Designing an antibody against a Tumebacillus cytosolic protein

How do you hold a surface that mixes acids, bases and greasy side chains across helices, strands and loops? Charges need partners to repay the water they shed, while nonpolar groups need a close fit. This is the problem that a cytosolic protein from Tumebacillus sets for our antibody Fv.

The target sequence, possibly one domain of the protein: MPRHIYNESYEECRSRFVTLVTDYCQYDLVVNYTSHFYGKALILHVQTKRFGVFDIHEVRDLQLLCDKLGIANLEDAQIVSDYLEDVMPTVYKTHEI

The starting antibody: VH: QVQLLESGAVLARPGTSVKISCKASGFSVKNYAVHWVKQRPGQGLEWIGGNDPFFDEIMYDPKFQGRVTITADTSTSTVFMELSSLRSEDTAVYYCARARVSGFRYWGQGTLVTVSS VL: DIQMTQSPSSLSASVGDRVTITCKASQDIREYLSWYQQKPEKAPKSLIYYADRLADGVPSRFSGSGSGTDYTLTISSLQPEDFATYYCLQADSNPLTFGGGTKVEIK

Here is the predicted structure of the unmutated complex.
């Protein structure tokens, strides 16, 4: 008996590519805005190959950033957090998909 | 440091147009939304519209639709607002502001436009 | 359009007073609200973003709170430099709308 339950969709979306440099580390981040994650951003840390889906509350949680993205320390996590807050959607419903 | 530097004060006649510039430094205008806010003398703040080139979105308050055009020139790091068919009630200070979540993080110094009959 | 009802429109207070300013939205704005301080002939200055987050360089005597439709700016101990006009802004939906403002005056 064949099973071929398949769920597939297509989306054109925007991504930011950013390099953040601290005293000790370089962080290459990809921030992707997709309709699959209502009001959240998919964030990839290239160096660690870790990613997470973050809302506006989660991007301020420094320990969560360290745990999910492999940020080296809380001081660097603060720098990453400050950037992420600047690039989260500024008008909620404009970017809701 | 992020800075927004607006063009100088303008004296205009009714029925003409004005184009205000907002020169950005410390960020790329193609990556962040810049909005415009009006304030009439002695009155409150009023949102005019904004341009988010990252998402290819331009928004205007319906009260200004048809008279306002917001554009950006990435080569000069400058955002523009043009307001046409000027009236006396368009006499105001016009601010540019760079957006962040829920509002505006950085503001220009304001441009006074005076429309005299 | 979302209507932002800001209260009071003005108040008089003394240095050291606790000041509370409110904004009520005509519908849920999901904490997409910010507060601004403006002194005469100056650009607005960001105080609070996303309802309760202190903007860079803003003294800790300023705080924001609220959810849904009801939001509050509090100054815990008013200082001489805090006499200004305060505005809320909702950014949940286009068009973005400001509250009417609250002028805080010296008593």
């Amino acid at each position: 008996m064949p099973r071929h339950i398949y769920n597939e969709s297509y989306e054109e979306c925007r991504s930011r590519f950013v390099t953040l440099v601290t005293d000790y580390c370089q962080y290459d981040l990809v921030v992707n805005y997709t309709s699959h994650f209502y009001g959240k951003a998919l964030i990839l840390h290239v160096q660690t190959k870790r990613f997470g889906v973050f809302d506006i509350h989660e991007v301020r949680d420094l320990q969560l950033l360290c745990d999910k993205l492999g940020i080296a320390n809380l001081e660097d996590a603060q720098i990453v957090s400050d950037y992420l807050e600047d690039v989260m959607p500024t008008v909620y419903k404009t970017h809701e998909i | 440091q992020v800075q927004l530097l607006e063009s100088g004060a303008v004296l205009a006649r009714p029925g003409t147009s004005v184009k205000i510039s907002c020169k950005a430094s410390g960020f790329s205008v193609k990556n962040y939304a810049v909005h415009w806010v009006k304030q009439r003398p002695g009155q409150g703040l009023e949102w005019i519209g904004g341009n988010d080139p990252f998402f290819d979105e331009i928004m205007y308050d319906p009260k200004f639709q048809g008279r306002v055009t917001i554009t950006a020139d990435t080569s000069t790091s400058t955002v523009f607002m043009e307001l046409s068919s000027l009236r006396s009630e368009d006499t105001a200070v016009y601010y540019c502001a760079r957006a962040r979540v829920s509002g505006f993080r950085y503001w220009g110094q304001g441009t006074l436009v005076t429309v005299s009959s | 359009d979302i209507q932002m009802t800001q209260s009071p429109s003005s108040l008089s207070a003394s240095v050291g007073d606790r000041v509370t300013i409110t904004c009520k939205a005509s519908q849920d704005i999901r904490e997409y609200l910010s507060w601004y301080q403006q002194k005469p002939e100056k650009a607005p200055k960001s105080l609070i973003y996303y309802a309760d987050r202190l903007a860079d360089g803003v003294p800790s005597r300023f705080s924001g709170s609220g959810s849904g439709t009801d939001y509050t700016l509090t100054i815990s101990s008013l200082q001489p430099e805090d006499f200004a006009t305060y505005y809320c802004l909702q950014a949940d939906s286009n068009p973005l709308t400001f509250g009417g403002g609250t002028k805080v005056e010296i008593k």

Antibody residues carry H: for the heavy chain or L: for the light chain, and target residues have no prefix. Numbering runs sequentially along each chain. Each mutant is built from, and compared with, the best design so far, called the baseline. All structures and outcomes here are computed predictions, untested by experiment.

1. Do H:Glu57His in CDR-H2 and H:Arg100Tyr in CDR-H3 cost us anything in binding? Prediction: yes, a great deal. H:His57 rests against Thr94, where the glutamate only grazed His95. H:Tyr100 touches Glu85 and Asp86 and hydrogen-bonds to the former, but gives up the arginine's salt bridge to Asp86. L:Arg53 also loses its bridge to Glu85. Poorer charge pairing may be responsible, though neither substitution is tested alone.

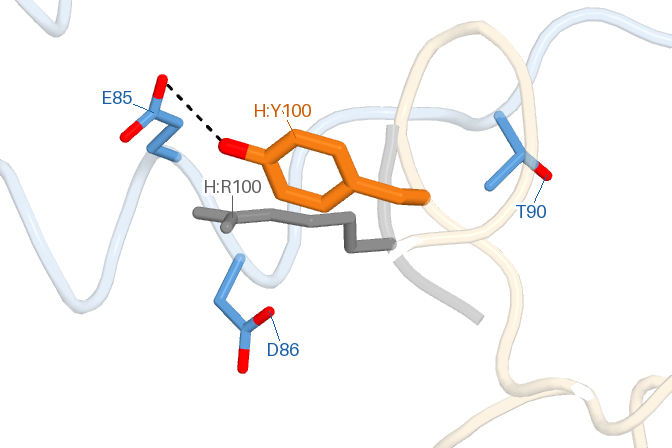
H:Arg100Tyr beside Glu85, Asp86 and Thr90, with the old side chain gray, the new one orange and target residues blue. Here and below, any dashes link polar atoms that lie close in one sampled model; the text counts only contacts that most of the models share.

2. What would you expect H:Phe54Ile, in CDR-H2, to do to binding strength? Prediction: probably strengthen it. The phenylalanine lay against Arg14, Ser15, Arg16 and Tyr33, while isoleucine sits against Tyr33 and Pro89. The backbone hydrogen bond to Arg14 passes from position 54 to H:Pro53. A compact, branched hydrocarbon may suit the two target rings better. This mutant becomes the baseline.

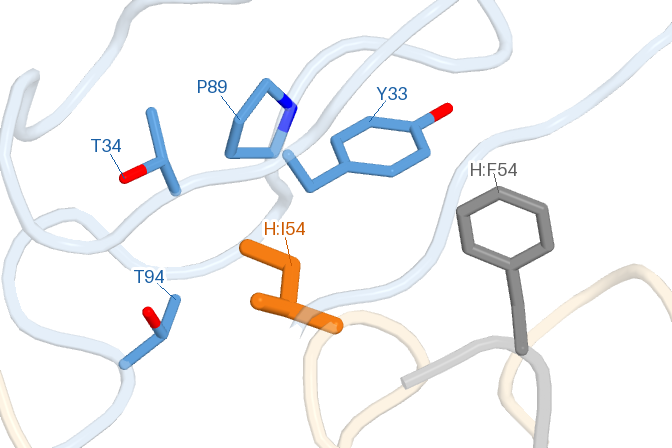
H:Phe54Ile near Tyr33 and Pro89, with the old binder overlaid on the new pose.

3. Does H:Phe55Trp, next door, favour binding or disfavour it? Prediction: it disfavours it. The larger ring trades Ser35 and His95 for Tyr33 and Thr34, and the antibody shifts. Despite new contacts with Tyr92, CDR-H3 loses both the packing of H:Ala99 and the backbone hydrogen bond of H:Ser102 at Thr90. Extra bulk here seems to unseat a neighbouring loop.

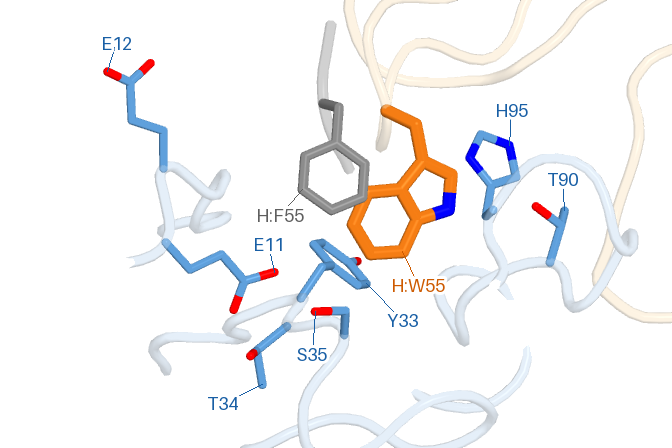
H:Phe55Trp among Tyr33, Thr34, Ser35 and His95.

4. Is there a cost to combining H:Tyr32Trp in CDR-H1 with H:Ile54Val? Prediction: yes, binding weakens. Tryptophan keeps the tyrosine's contact with Val87 and adds Asp86. Valine, one carbon shorter than isoleucine, still reaches Tyr33 but no longer Pro89. That gap is a plausible cause, although the tryptophan could also contribute.

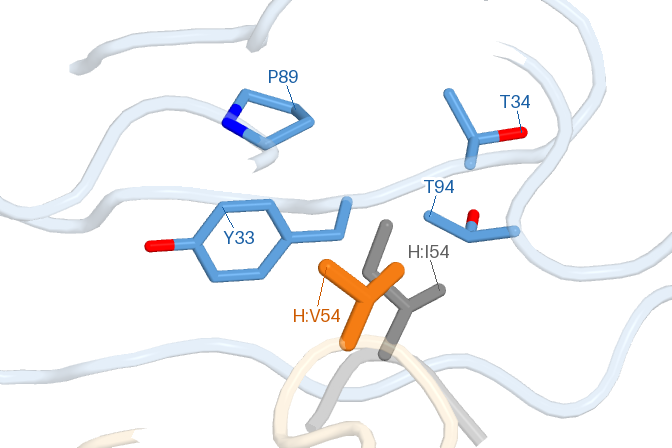
H:Ile54Val with Tyr33, Thr34, Pro89 and Thr94.

5. What, if anything, should H:Val101Ala in CDR-H3 do to binding? Prediction: probably weaken it. Valine presses against Ile56, a natural nonpolar pairing, whereas alanine only brushes Met88, Pro89 and Thr90. The antibody moves and gains salt bridges to Asp86 and Arg60, but H:Ala99 and H:Ser102 let go of Thr90. The valine apparently helps seat its loop.

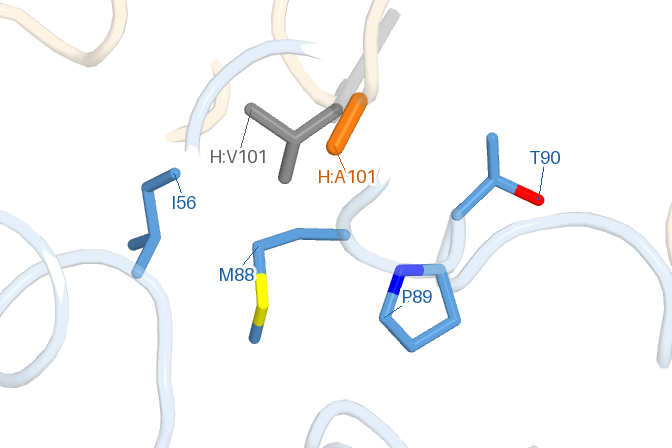
H:Val101Ala with Ile56, Met88, Pro89 and Thr90.

6. Do H:Arg105His in CDR-H3 and L:Ala91Ser in CDR-L3 help binding or hinder it? Prediction: they hinder it greatly. In the baseline, H:Arg105 forms a salt bridge with Asp86, and L:Ala91 shares a backbone hydrogen bond with Tyr92. The mutant cannot be placed reliably, so its contacts are unknown. Histidine, shorter and mostly uncharged, is probably a poor stand-in for arginine.

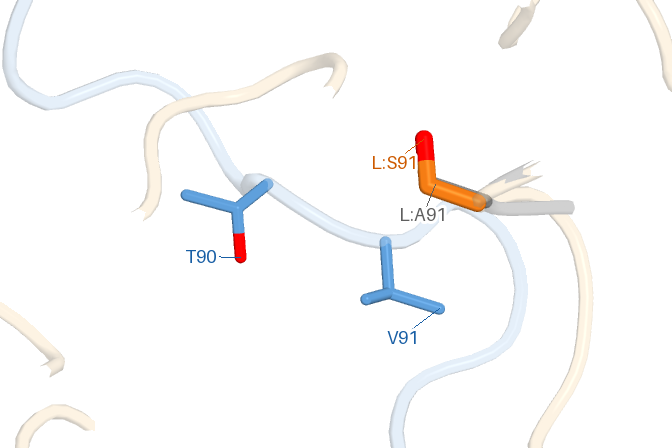
L:Ala91Ser near Thr90 and Val91, with the mutant overlaid on the baseline pose.

7. Do we lose any binding with H:Arg105Ala and, in CDR-L3, L:Asp92Asn? Prediction: yes, the loss is large. Alanine cannot replace the bridge to Asp86. L:Asp92 had backbone hydrogen bonds to Tyr92 and Lys93, but the asparagine merely skims Val91 and Tyr92. The antibody slides and loses CDR-H3 contacts with Thr90. Either substitution could be responsible.

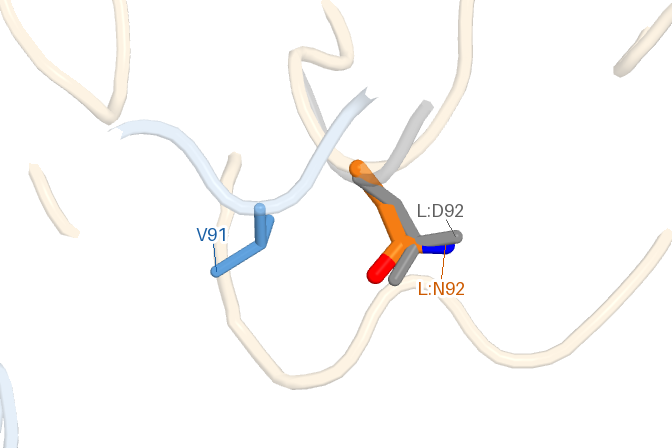
L:Asp92Asn near Val91, with the old binder overlaid on the new pose.

8. How would you expect H:Arg98Gln in CDR-H3 and L:Ser93His in CDR-L3 to affect binding? Prediction: probably weaken it sharply. Neutral glutamine finds no lasting partner where arginine paired with Asp86. The histidine leaves the serine's contact with Lys93 and hardly reaches Tyr92. The complex rearranges, and a new bridge from H:Glu57 to Lys93 appears not to compensate.

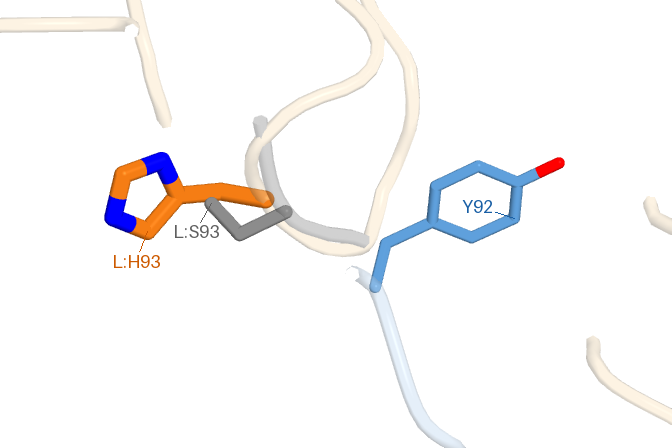
L:Ser93His near Tyr92, with the old binder overlaid on the new pose.

9. Does L:Asn94Trp, in CDR-L3, favour binding or disfavour it? Prediction: neither, it seems. Asparagine scarcely meets Val91 and Lys93. Tryptophan lies against Val91 and Thr94 and hydrogen-bonds to the Lys93 backbone, while L:Ser93 loses touch with Lys93. More contact does not guarantee a better design, and the baseline stays.

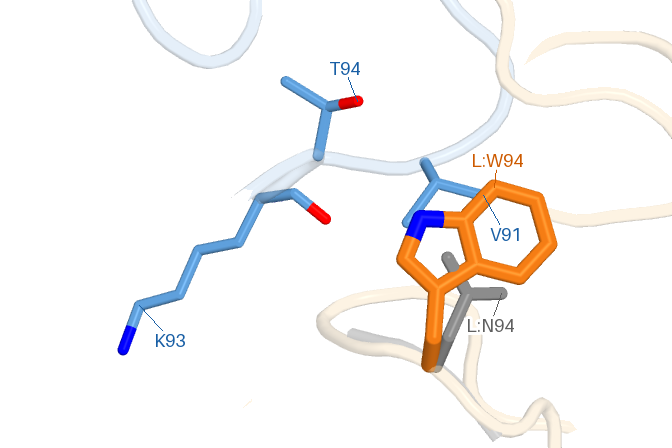
L:Asn94Trp with Val91, Lys93 and Thr94.

10. Do H:Asp56Gly in CDR-H2 and L:Arg30Asn in CDR-L1 cost us anything? Prediction: no, we gain binding. Glycine surrenders a salt bridge to Arg14, but its loop gains a hydrogen bond from H:Asp52 to Thr94 and packing on Val91 and Thr34. L:Asn30 keeps the contact with Tyr92 while removing a positive charge near Lys93. A more adaptable loop, less repulsion or both may explain it. Both substitutions join the baseline.

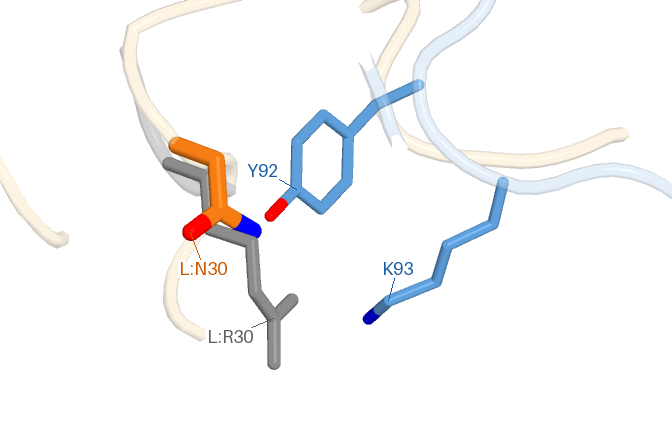
L:Arg30Asn beside Tyr92 and Lys93.

11. What should H:Asp52Asn and H:Gly56Leu, both in CDR-H2, do to binding strength? Prediction: probably reduce it greatly. Asparagine loses the hydrogen bond to Thr94. Leucine leans on Arg14, which glycine hardly touched, but H:Pro53 leaves Val91 and H:Ile54 leaves Thr34 and Thr94. The loop's fit may depend on the aspartate, the glycine or both.

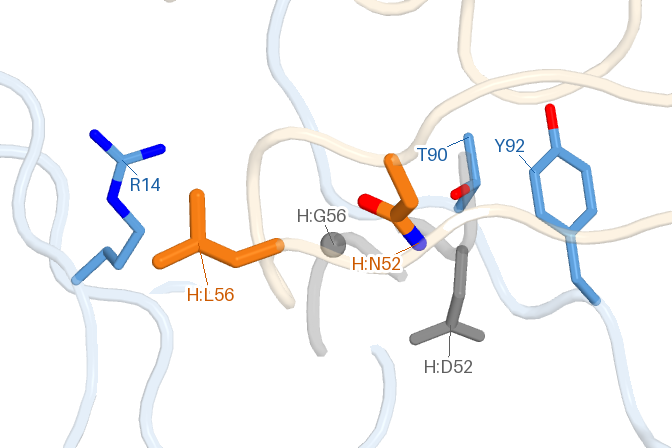
H:Asp52Asn and H:Gly56Leu with Arg14, Thr90 and Tyr92, the old binder overlaid on the new pose.

12. Does H:Tyr32Arg, in CDR-H1, work for binding or against it? Prediction: neither, apparently. It exchanges packing on Val87 for a salt bridge to Asp86, but also brings a positive charge close to Arg16. The gain and the penalties may cancel, and we keep the tyrosine in the baseline.

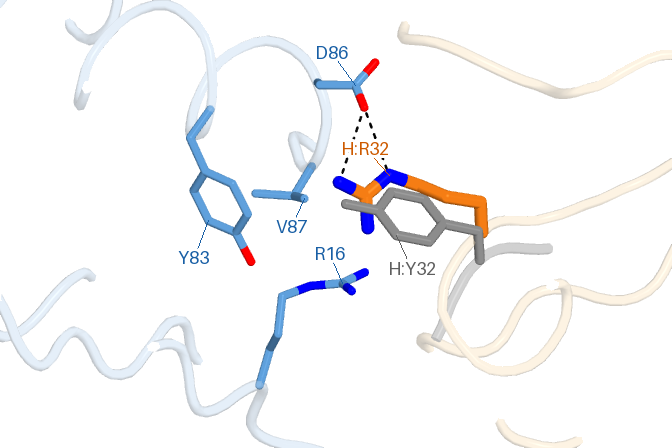
H:Tyr32Arg among Arg16, Tyr83, Asp86 and Val87.

13. Is any binding sacrificed by H:Pro53Phe in CDR-H2 together with L:Ser93Tyr? Prediction: yes, binding falls. Tyrosine keeps Lys93 and adds His95. Phenylalanine, however, gives up the proline's packing on Val91 for glancing contacts, and the antibody shifts, detaching H:Asp52 and H:Ile54 from Thr94. Proline's rigid ring may help shape this loop.

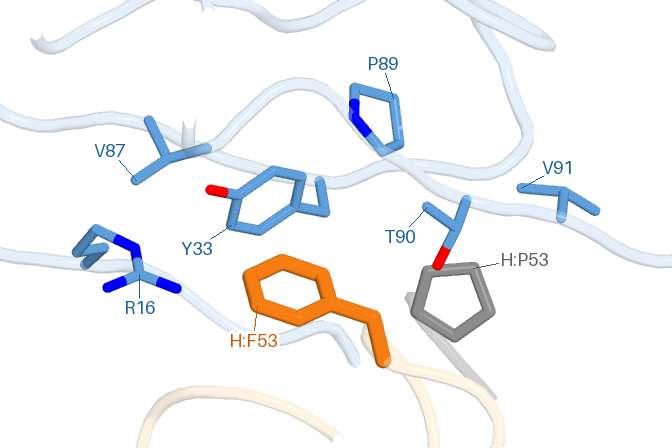
H:Pro53Phe with Arg16, Tyr33, Pro89 and Val91.

14. What would you expect from H:Tyr32Arg combined with L:Asn30His, L:Ser93Leu and, in CDR-L2, L:Tyr50Val? Prediction: probably stronger binding. H:Arg32 again pairs with Asp86 near Arg16. L:His30 retains Tyr92, and L:Leu93 lies against Lys93, whose long hydrocarbon stem can suit leucine. L:Val50 keeps Ile56 but releases His57, which gains a hydrogen bond from L:Glu31. Since H:Arg32 alone changed little, the light-chain substitutions probably contribute, though none can be singled out. All four enter the baseline.

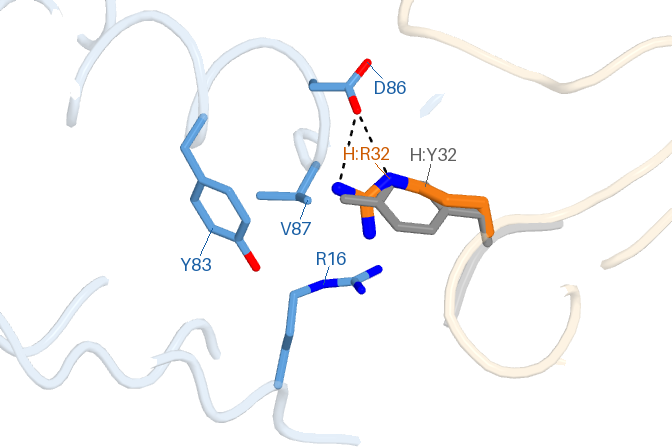
H:Tyr32Arg in this combination, with Arg16, Asp86 and Val87.

15. Do H:Asp52Ser, H:Arg105Ile, L:His30Tyr and the framework substitution L:Tyr49Trp favour binding or disfavour it? Prediction: they strongly disfavour it. The first three lose their respective contacts with Thr94, Asp86 and Tyr92 as the antibody shifts. L:Trp49 still touches Glu85, but without the hydrogen bond that tyrosine made. With so many partners lost together, no one cause stands out.

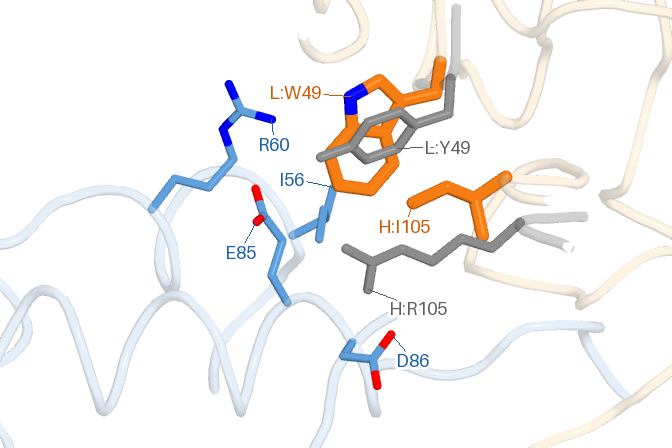
L:Tyr49Trp and H:Arg105Ile with Ile56, Arg60, Glu85 and Asp86.

16. Do L:Val50Tyr and L:Arg53Trp, both in CDR-L2, carry a cost in binding? Prediction: yes, a heavy one. The restored tyrosine touches His57 as well as Ile56. Tryptophan covers Ile56, Arg60 and Glu85, but forfeits the arginine's salt bridge to Glu85 and its hydrogen bonds to His57 and the Ile56 backbone. Those bonds seem worth more than relief from the like charge of Arg60. CDR-H2 loses contacts too.

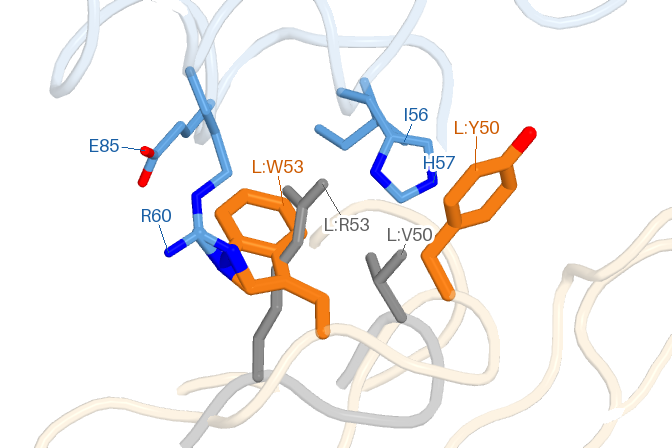
L:Arg53Trp and L:Val50Tyr with Ile56, His57, Arg60 and Glu85.

17. What should H:Phe55Tyr, L:Arg53Lys, L:Leu93Gln and, in CDR-L1, L:Tyr32His do to binding? Prediction: probably weaken it greatly. H:Tyr55 leaves Glu11 and Ser35, and L:Gln93 leaves Lys93. L:His32 only grazes Thr90, where tyrosine spanned Ile56, Thr90, Val91 and Tyr92. L:Lys53 still bonds to His57 but misses Glu85 and the Ile56 backbone, suggesting that charge alone cannot replace arginine's broad hydrogen-bonding head. Any of the four may contribute.

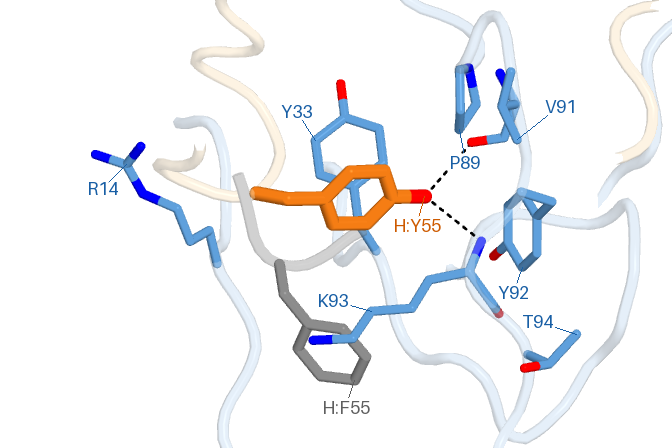
H:Phe55Tyr with Arg14, Tyr33 and the loop spanning Pro89 to Thr94.

The best design is mutant 14, which has a confidently modelled interface and is predicted to bind far better than the start. It carries H:Tyr32Arg, H:Phe54Ile, H:Asp56Gly, L:Arg30His, L:Tyr50Val and L:Ser93Leu.

Its sequence: VH: QVQLLESGAVLARPGTSVKISCKASGFSVKNRAVHWVKQRPGQGLEWIGGNDPIFGEIMYDPKFQGRVTITADTSTSTVFMELSSLRSEDTAVYYCARARVSGFRYWGQGTLVTVSS VL: DIQMTQSPSSLSASVGDRVTITCKASQDIHEYLSWYQQKPEKAPKSLIYVADRLADGVPSRFSGSGSGTDYTLTISSLQPEDFATYYCLQADLNPLTFGGGTKVEIK

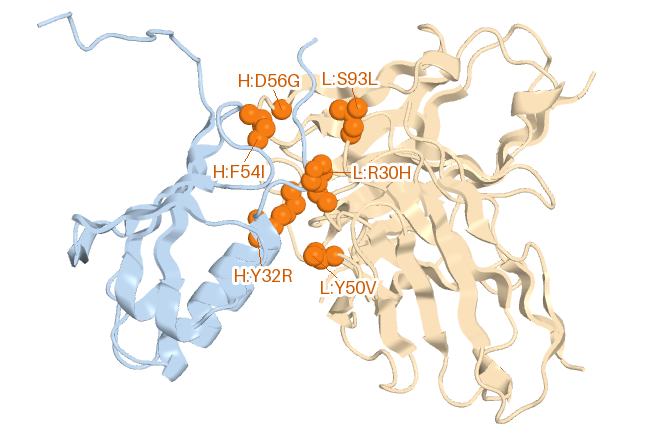
The whole final complex, with the target pale blue, the binder pale orange and side chains that differ from the start as orange spheres.

So what does this target want? At its acidic pair, the predictions favour arginines: H:Arg98 and H:Arg105 for Asp86, and L:Arg53 for Glu85, alongside the hydroxyl of L:Tyr49. Every mutant replacing one of these fares much worse, though always with other substitutions present.

On the nonpolar surfaces, they favour moderate, well-fitted side chains: H:Ile54 against Tyr33 and Pro89, H:Pro53 against Val91, and H:Val101 and L:Val50 against Ile56. The broad ring of L:Tyr32 links Ile56 to the Thr90–Tyr92 stretch. That part of the target also offers backbone hydrogen bonds to H:Ser102, L:Ala91 and L:Asp92, while H:Asp52 holds Thr94.

The predictions advise against enlarging H:Phe55, trimming H:Val101, or gaining contacts at the expense of CDR-H3's hold on Thr90. More tentatively, they favour glycine at H:56 and an uncharged side chain at L:30, near Lys93.